Substitutions in a nanobody against a glycoside hydrolase family 43 C-terminal domain-containing protein

The target is a glycoside hydrolase family 43 C-terminal domain-containing protein from Bacteroides caecigallinarum, or possibly one domain of it. Its site consists of strands and loops where hydrophobic side chains lie among acidic ones. The binder is a nanobody, numbered sequentially along its chain. All structures and outcomes here are computed predictions, untested by experiment.

Target sequence: MMKLKNYLIWGLLSLFMVSLSSCSDDDKDLGSSSDLVGNWELISSHYYIKINGQIIDEERDFDLGDVIRFNSDGTIYEDGDVAQWSYEGGQIRLEYDGEVNYVPVKSLTSSRLEIEFTEKGTEDGATYEYYENMVYKKISD

Starting nanobody: QVQLQESGGGLVQPGGSLRLSCAASGSVRKILLTGWYRQPPGKQREWVATINRKDETKYADSVKGRFAISRDNAKNTVYLQMNDLKPEDTAVYYCNAITRYGQSWGQGTQVTVSS

Folding the sequences together gives this model.
């Protein structure tokens, strides 16, 4: 399994559908890039990983108190790493070492950021599912 | 990003032991799950073992009782101790790490079990 196979399920449906939703004039429910600028504290977290329908790993409320800083110059700082970010179509675009990842936003206000997505697929005859939900509270600009 | 480097592969006789290492660098604090996979000659890559952040481990039935996965957080390294090796264990062994930003794979290390 290669890095490039970590994208959402093949096809444009998941990413394209999120992009379509973010292109609508309901952007006030998804905020704007200026809402993201600032320091954000993780206050709720959940993920699970399934292989063939069986949860092989799950964790709740991990890393609480971790801080992510979104800078207005397009840089993001997290745990000693610096990357580039932009916000478009209800997704945070992250670029690090030439790799681009999209993080779907479920909701964004000036004080609250919720990320939720599911990735499903079939690799080498096995089904795979990854789920996450992360909630951040803005603690400073 | 997470970068992974495997080591410890080699040639060993049946019944012997090897210990594989997977050293991680980069955003290692963000790793949720580390695992070992293997690709036997002419076969698809198959899951071997995983260890999560709470040190909970899971194993494929074919290696249970013979292989042990462990972690040294001070060295950001995950180990696979392989005991009672059989010719069927011959494969390229790959380390895998899952973060919220995707997966990372090492380049693999060859293990050959032959008399």

Each variant is built from, and compared with, the parent sequence, meaning the best design so far.

1. The substitution is Q to L at position 103, in CDR3, where the glutamine only grazes target N6 and Y128. The predicted binding verdict is unfavorable. The model cannot place this variant with confidence, and such faint original contacts do not explain why.

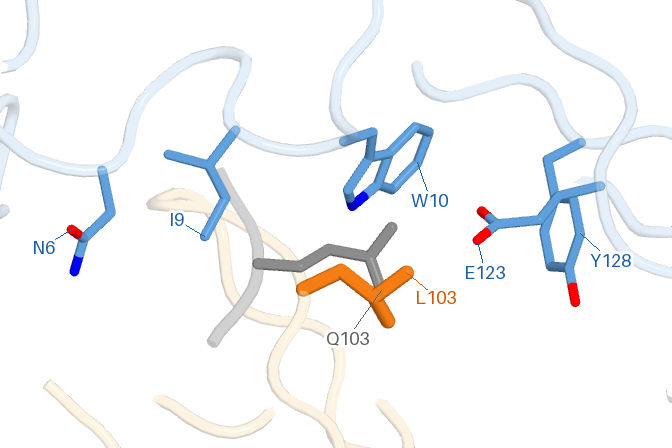
Q to L at position 103 with target N6 and Y128, showing the old side chain in gray, the new one in orange and target residues in blue. Throughout, dashed lines are the polar contacts of just the one model drawn; the text counts only contacts that most of the models share.

2. This variant combines K to H at position 30, in CDR1, with Q to L at position 103. The lysine brushes target E78 and D79, and the glutamine target N6 and Y128. The pair is expected to lower affinity. No reliable pose emerges, but leucine alone does the same, so histidine's effect is unknown.

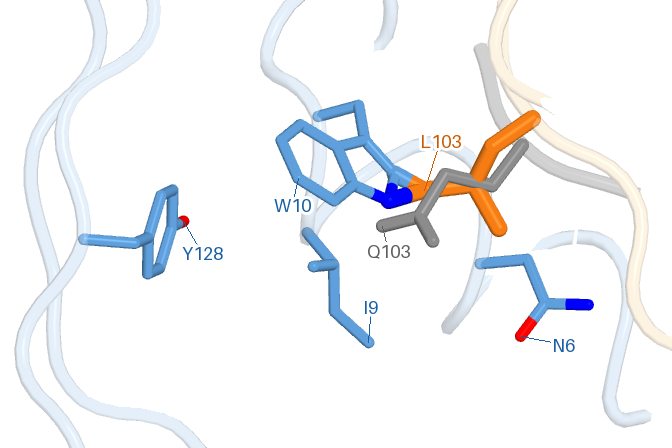
Q to L at position 103, with target N6 and Y128.

3. Next come L to I at position 33, in CDR1, and I to V at position 98, in CDR3. Both original residues rest against target I49, and the leucine also meets target I56 and D57. The variant seems, in the model, to bind less strongly than the parent sequence. Its placement is uncertain. Altered branching or a shorter side chain may spoil the hydrophobic fit.

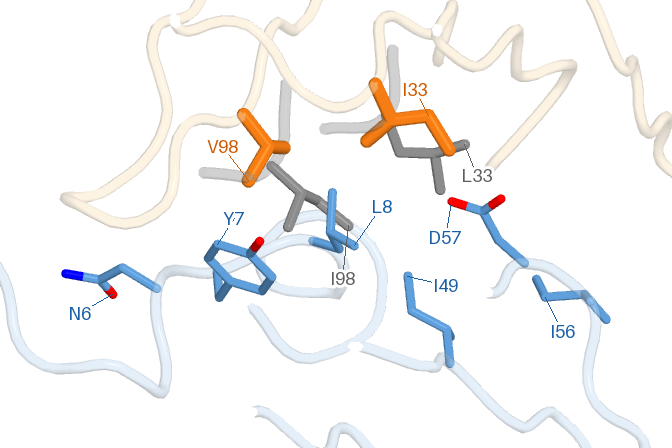
L to I at position 33 and I to V at position 98, with target I49, I56 and D57.

4. The substitution is R to L at position 100, in CDR3. The arginine forms a salt bridge with target E132 and a hydrogen bond with target Y136. The predicted effect is to weaken binding. No dependable pose results, suggesting that this parent relies on polar contacts that leucine cannot make.

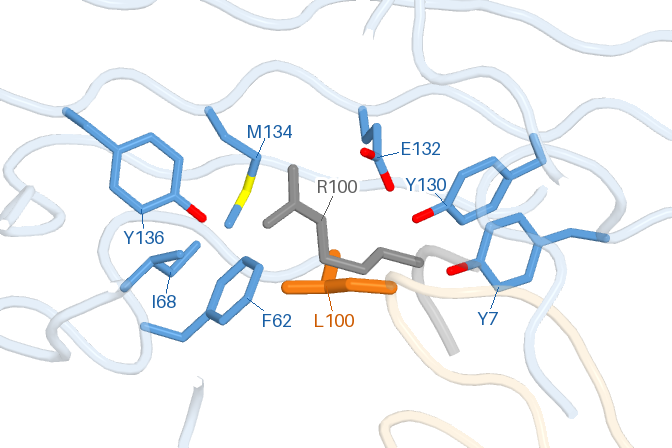
R to L at position 100, with target E132, M134 and Y136.

5. Here L to R at position 33 joins K to I at position 58, in CDR2. The leucine lies against target I49, I56 and D57, while the lysine touches target I56 and hydrogen-bonds to the backbone of target I55. Relative to the parent sequence, the computed outcome is a loss. The pose is unresolved. Either putting a charge among isoleucines or removing the hydrogen bond could be responsible.

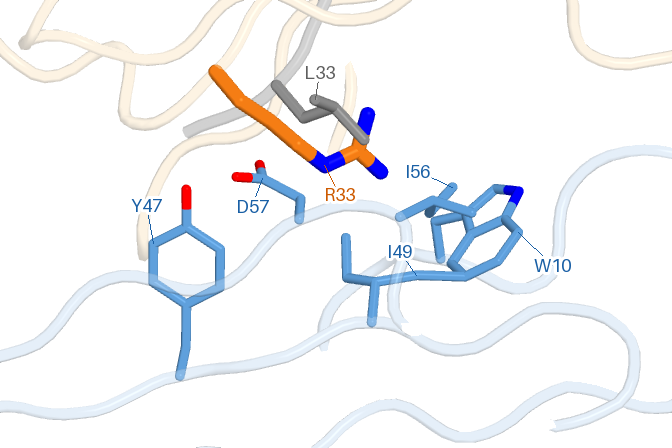
L to R at position 33, with target I49, I56 and D57.

6. This variant makes R to Y at position 100, replacing the partner of target E132 and Y136. The modelled verdict on binding is unfavorable, with no trustworthy pose. Tyrosine can hydrogen-bond but lacks a positive charge, so the salt bridge probably matters in this parent.

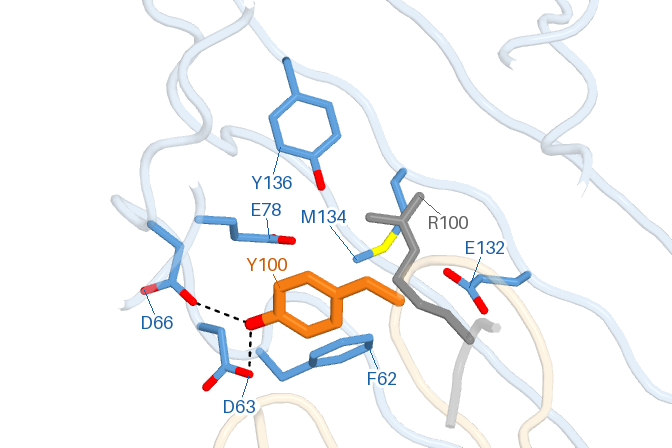
R to Y at position 100, with target E132 and Y136.

7. The substitutions are T to R at position 99 and G to R at position 102, both in CDR3. The threonine has no stable contact, and the glycine grazes target N6. Together they are expected to raise affinity greatly, and the variant becomes the parent sequence. Binder R102 forms a salt bridge with target E99, while binder R99 finds no steady partner. The nanobody shifts, and its framework R45 gains a backbone hydrogen bond with target D124. Added positive charge plausibly suits this acidic surface, though neither substitution is isolated.

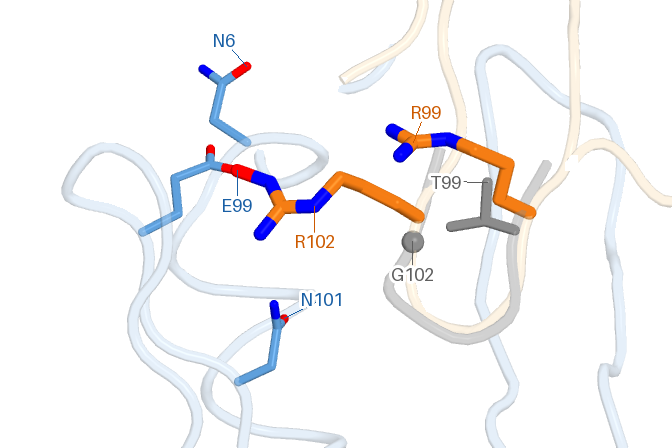
T to R at position 99 and G to R at position 102, with target E99 and N101.

8. Now R to L at position 100 accompanies R to K at position 102. The first arginine engages target E132 and Y136, the second target E99. The variant appears in the prediction to bind more strongly than its parent, and both changes carry forward. In a shifted pose, the leucine nestles against target F62, E132 and M134, while the lysine has no lasting contact. Hydrophobic packing may now compensate for the missing salt bridge, unlike in variant 4.

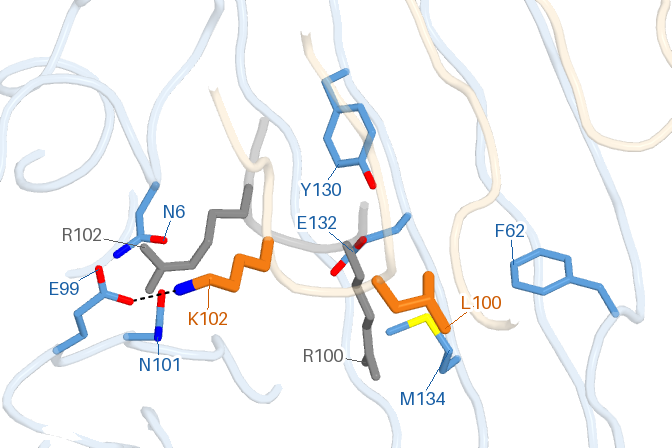
R to L at position 100 and R to K at position 102, with target F62, E132 and M134.

9. The substitution is K to R at position 102, where the lysine has no steady partner. It is predicted to strengthen binding and enters the parent sequence. The arginine forms salt bridges with target E78 and D81, and both touches and hydrogen-bonds to target Y96. Its broad guanidinium group probably engages several partners more readily than lysine's amine can.

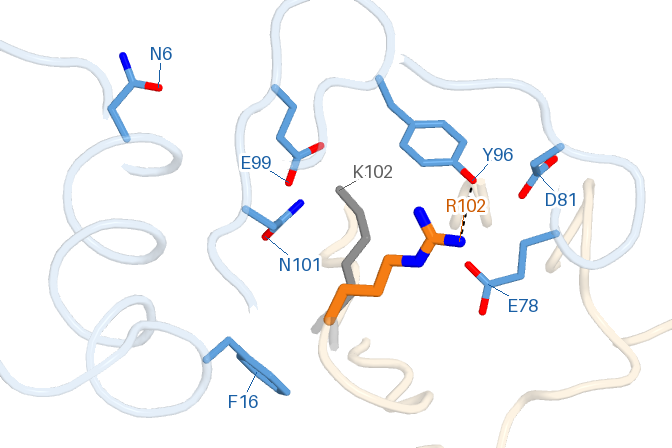
K to R at position 102, with target E78, D81 and Y96.

10. This variant pairs L to K at position 32, in CDR1, with L to R at position 100. The first leucine contacts target Y47 and F62, the second target F62, E132 and M134. Against the parent sequence, the predicted outcome is a gain, and both are kept. The pose moves, laying the lysine against target Y47 and Y130, while the arginine bridges target E78 and E132 and retains contact with target M134. This sequence differs from variant 7 only by K32, so the lysine evidently helps, perhaps by offering aromatic rings a long chain while adding positive charge.

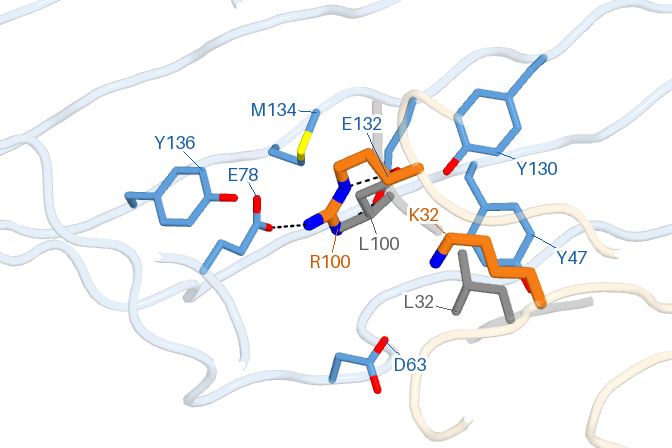
L to K at position 32 and L to R at position 100, with target Y47, E78, Y130 and E132.

11. The substitutions are K to R at position 32 and I to V at position 98. The lysine lies along target Y47 and Y130, and the isoleucine against target I49, Y128 and Y130. The predicted verdict is strongly unfavorable. The arginine gains a salt bridge with target E132, but the valine reaches only target Y130, and backbone hydrogen bonds to target D124 and G125 disappear. Lost packing and framework contacts may outweigh the new charge pair.

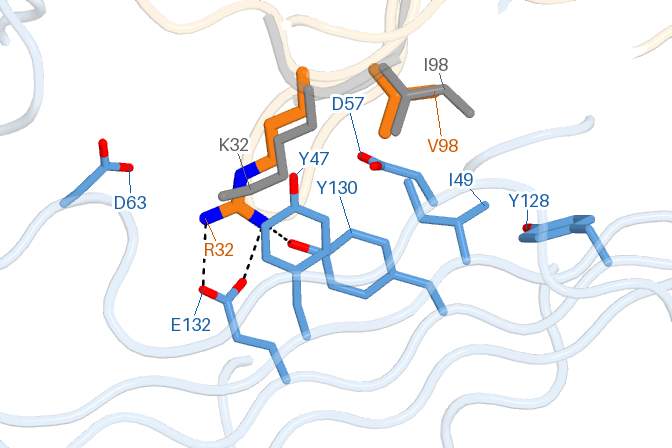
K to R at position 32 and I to V at position 98, with target Y47, I49, Y130 and E132.

12. Here K to V at position 32 comes with R to Y at position 102. The lysine touches target Y47 and Y130, while the arginine now pairs with target D81 and D97 and rests on target Y96. The changes are expected to lower affinity sharply. The nanobody shifts, with valine keeping only target Y47 and tyrosine turning to target E99 and N101. Removing two positive charges is a likely cause, though their shares are unknown.

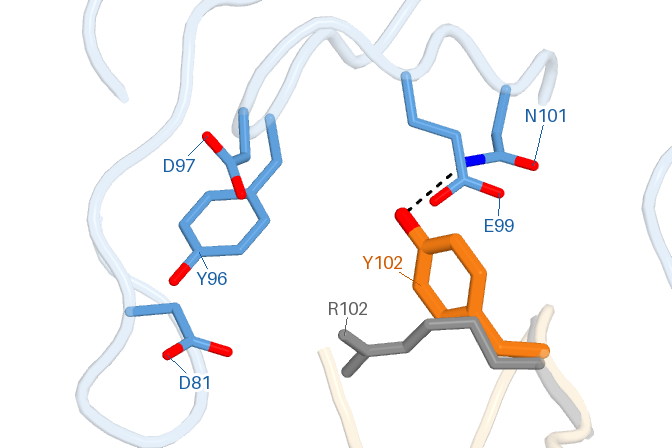
R to Y at position 102, with target D81, Y96, D97, E99 and N101.

13. This variant has K to F at position 30 and I to V at position 98. The lysine forms salt bridges with target D63 and D66 and touches target D79, while the isoleucine meets target I49, Y128 and Y130. Modelled binding looks much weaker than the parent's. In an altered pose, phenylalanine retains only target D79 and valine only target Y130. A neutral ring seems ill suited to aspartates, but the shorter valine could also be responsible.

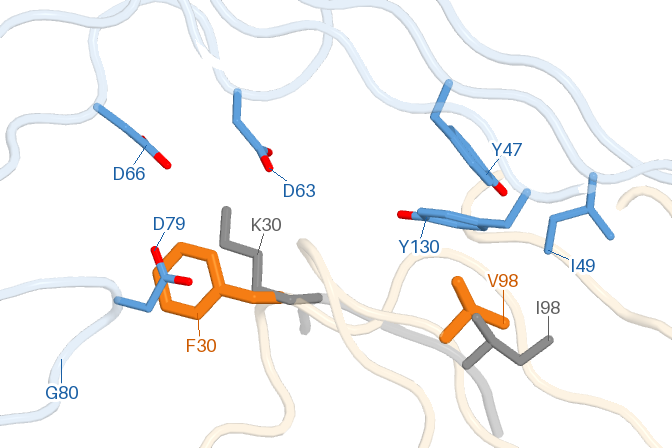
K to F at position 30 and I to V at position 98, with target I49, D63, D66, D79 and Y130.

14. The substitutions are K to N at position 54, in CDR2, and Y to F at position 101, in CDR3. The lysine pairs with target E59. The tyrosine sits against target L94, Y96, V103 and F117, with a backbone hydrogen bond to target N101. The computed effect is to weaken binding greatly. Asparagine finds no stable partner, and phenylalanine moves toward target I68, E78, I115 and M134, keeping V103. Either the broken salt bridge or the relocated ring may underlie the accompanying pose shift.

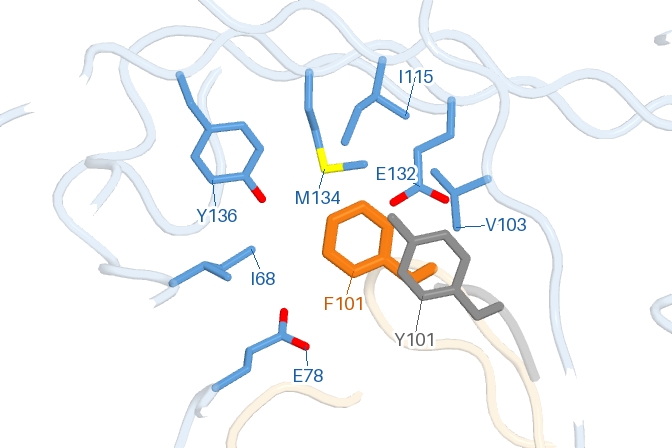
Y to F at position 101, with target I68, E78, V103, I115 and M134.

15. Next are N to G at position 52, in CDR2, and R to K at position 99. The asparagine hydrogen-bonds to target D57, and the arginine now pairs with target D81. Compared with the parent sequence, the predicted outcome is a large loss. Glycine gives up its contact, while lysine forms salt bridges with target D79 and D81 in a shifted pose. Since the charge pairing survives, the missing asparagine is a suspect, though it is not tested alone.

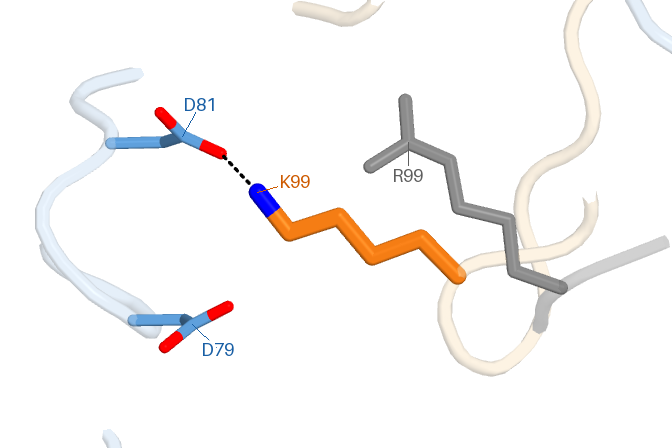
R to K at position 99, with target D79 and D81.

16. This variant combines K to F at position 32 with Y to T at position 101. The lysine contacts target Y47 and Y130, and the tyrosine target L94, Y96, V103, F117 and N101. The predicted binding verdict is very unfavorable. As the pose shifts, phenylalanine meets target Y47 and F62, while threonine only skims target L13, F117 and E132. Threonine is probably too small to replace the ring, and the lost lysine may contribute.

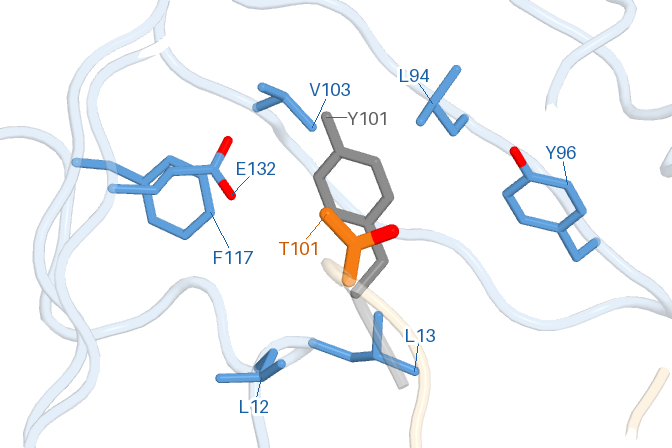
Y to T at position 101, with target L94, Y96, V103 and F117.

The best design is variant 10, which carries L to K at position 32, T to R at position 99 and G to R at position 102. It has a confidently modelled interface and is predicted to bind far better than the starting nanobody.

Final nanobody: QVQLQESGGGLVQPGGSLRLSCAASGSVRKIKLTGWYRQPPGKQREWVATINRKDETKYADSVKGRFAISRDNAKNTVYLQMNDLKPEDTAVYYCNAIRRYRQSWGQGTQVTVSS

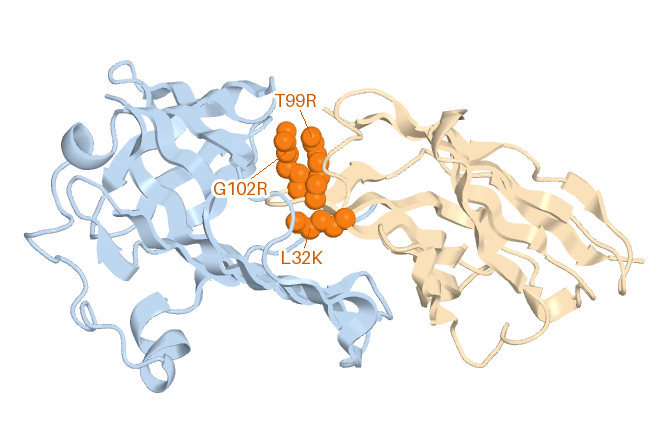
The final complex, with the target in pale blue, the binder in pale orange and side chains that differ from the start as orange spheres.

The predictions favor positive side chains around a hydrophobic center. In CDR3, binder R99 and R102 share target D81, with R102 also reaching target D97, and binder R100 pairs with target E78 and E132. Arginine outperforms lysine at position 102, while leucine at position 100 succeeds only in some backgrounds. Binder K30 and K54 serve further acidic residues, and K32 suits target Y47 and Y130.

For packing, the predictions favor binder L33 and I98 beside target I49, and binder Y101 against target L94, Y96, V103 and F117. Binder N52 and K58 and framework Q44 and R45 supply hydrogen bonds. They argue against shrinking the packing residues, removing charges that face acidic groups, or placing leucine at position 103 in the starting sequence. Most of this evidence comes from paired substitutions, so preferences at individual positions remain tentative.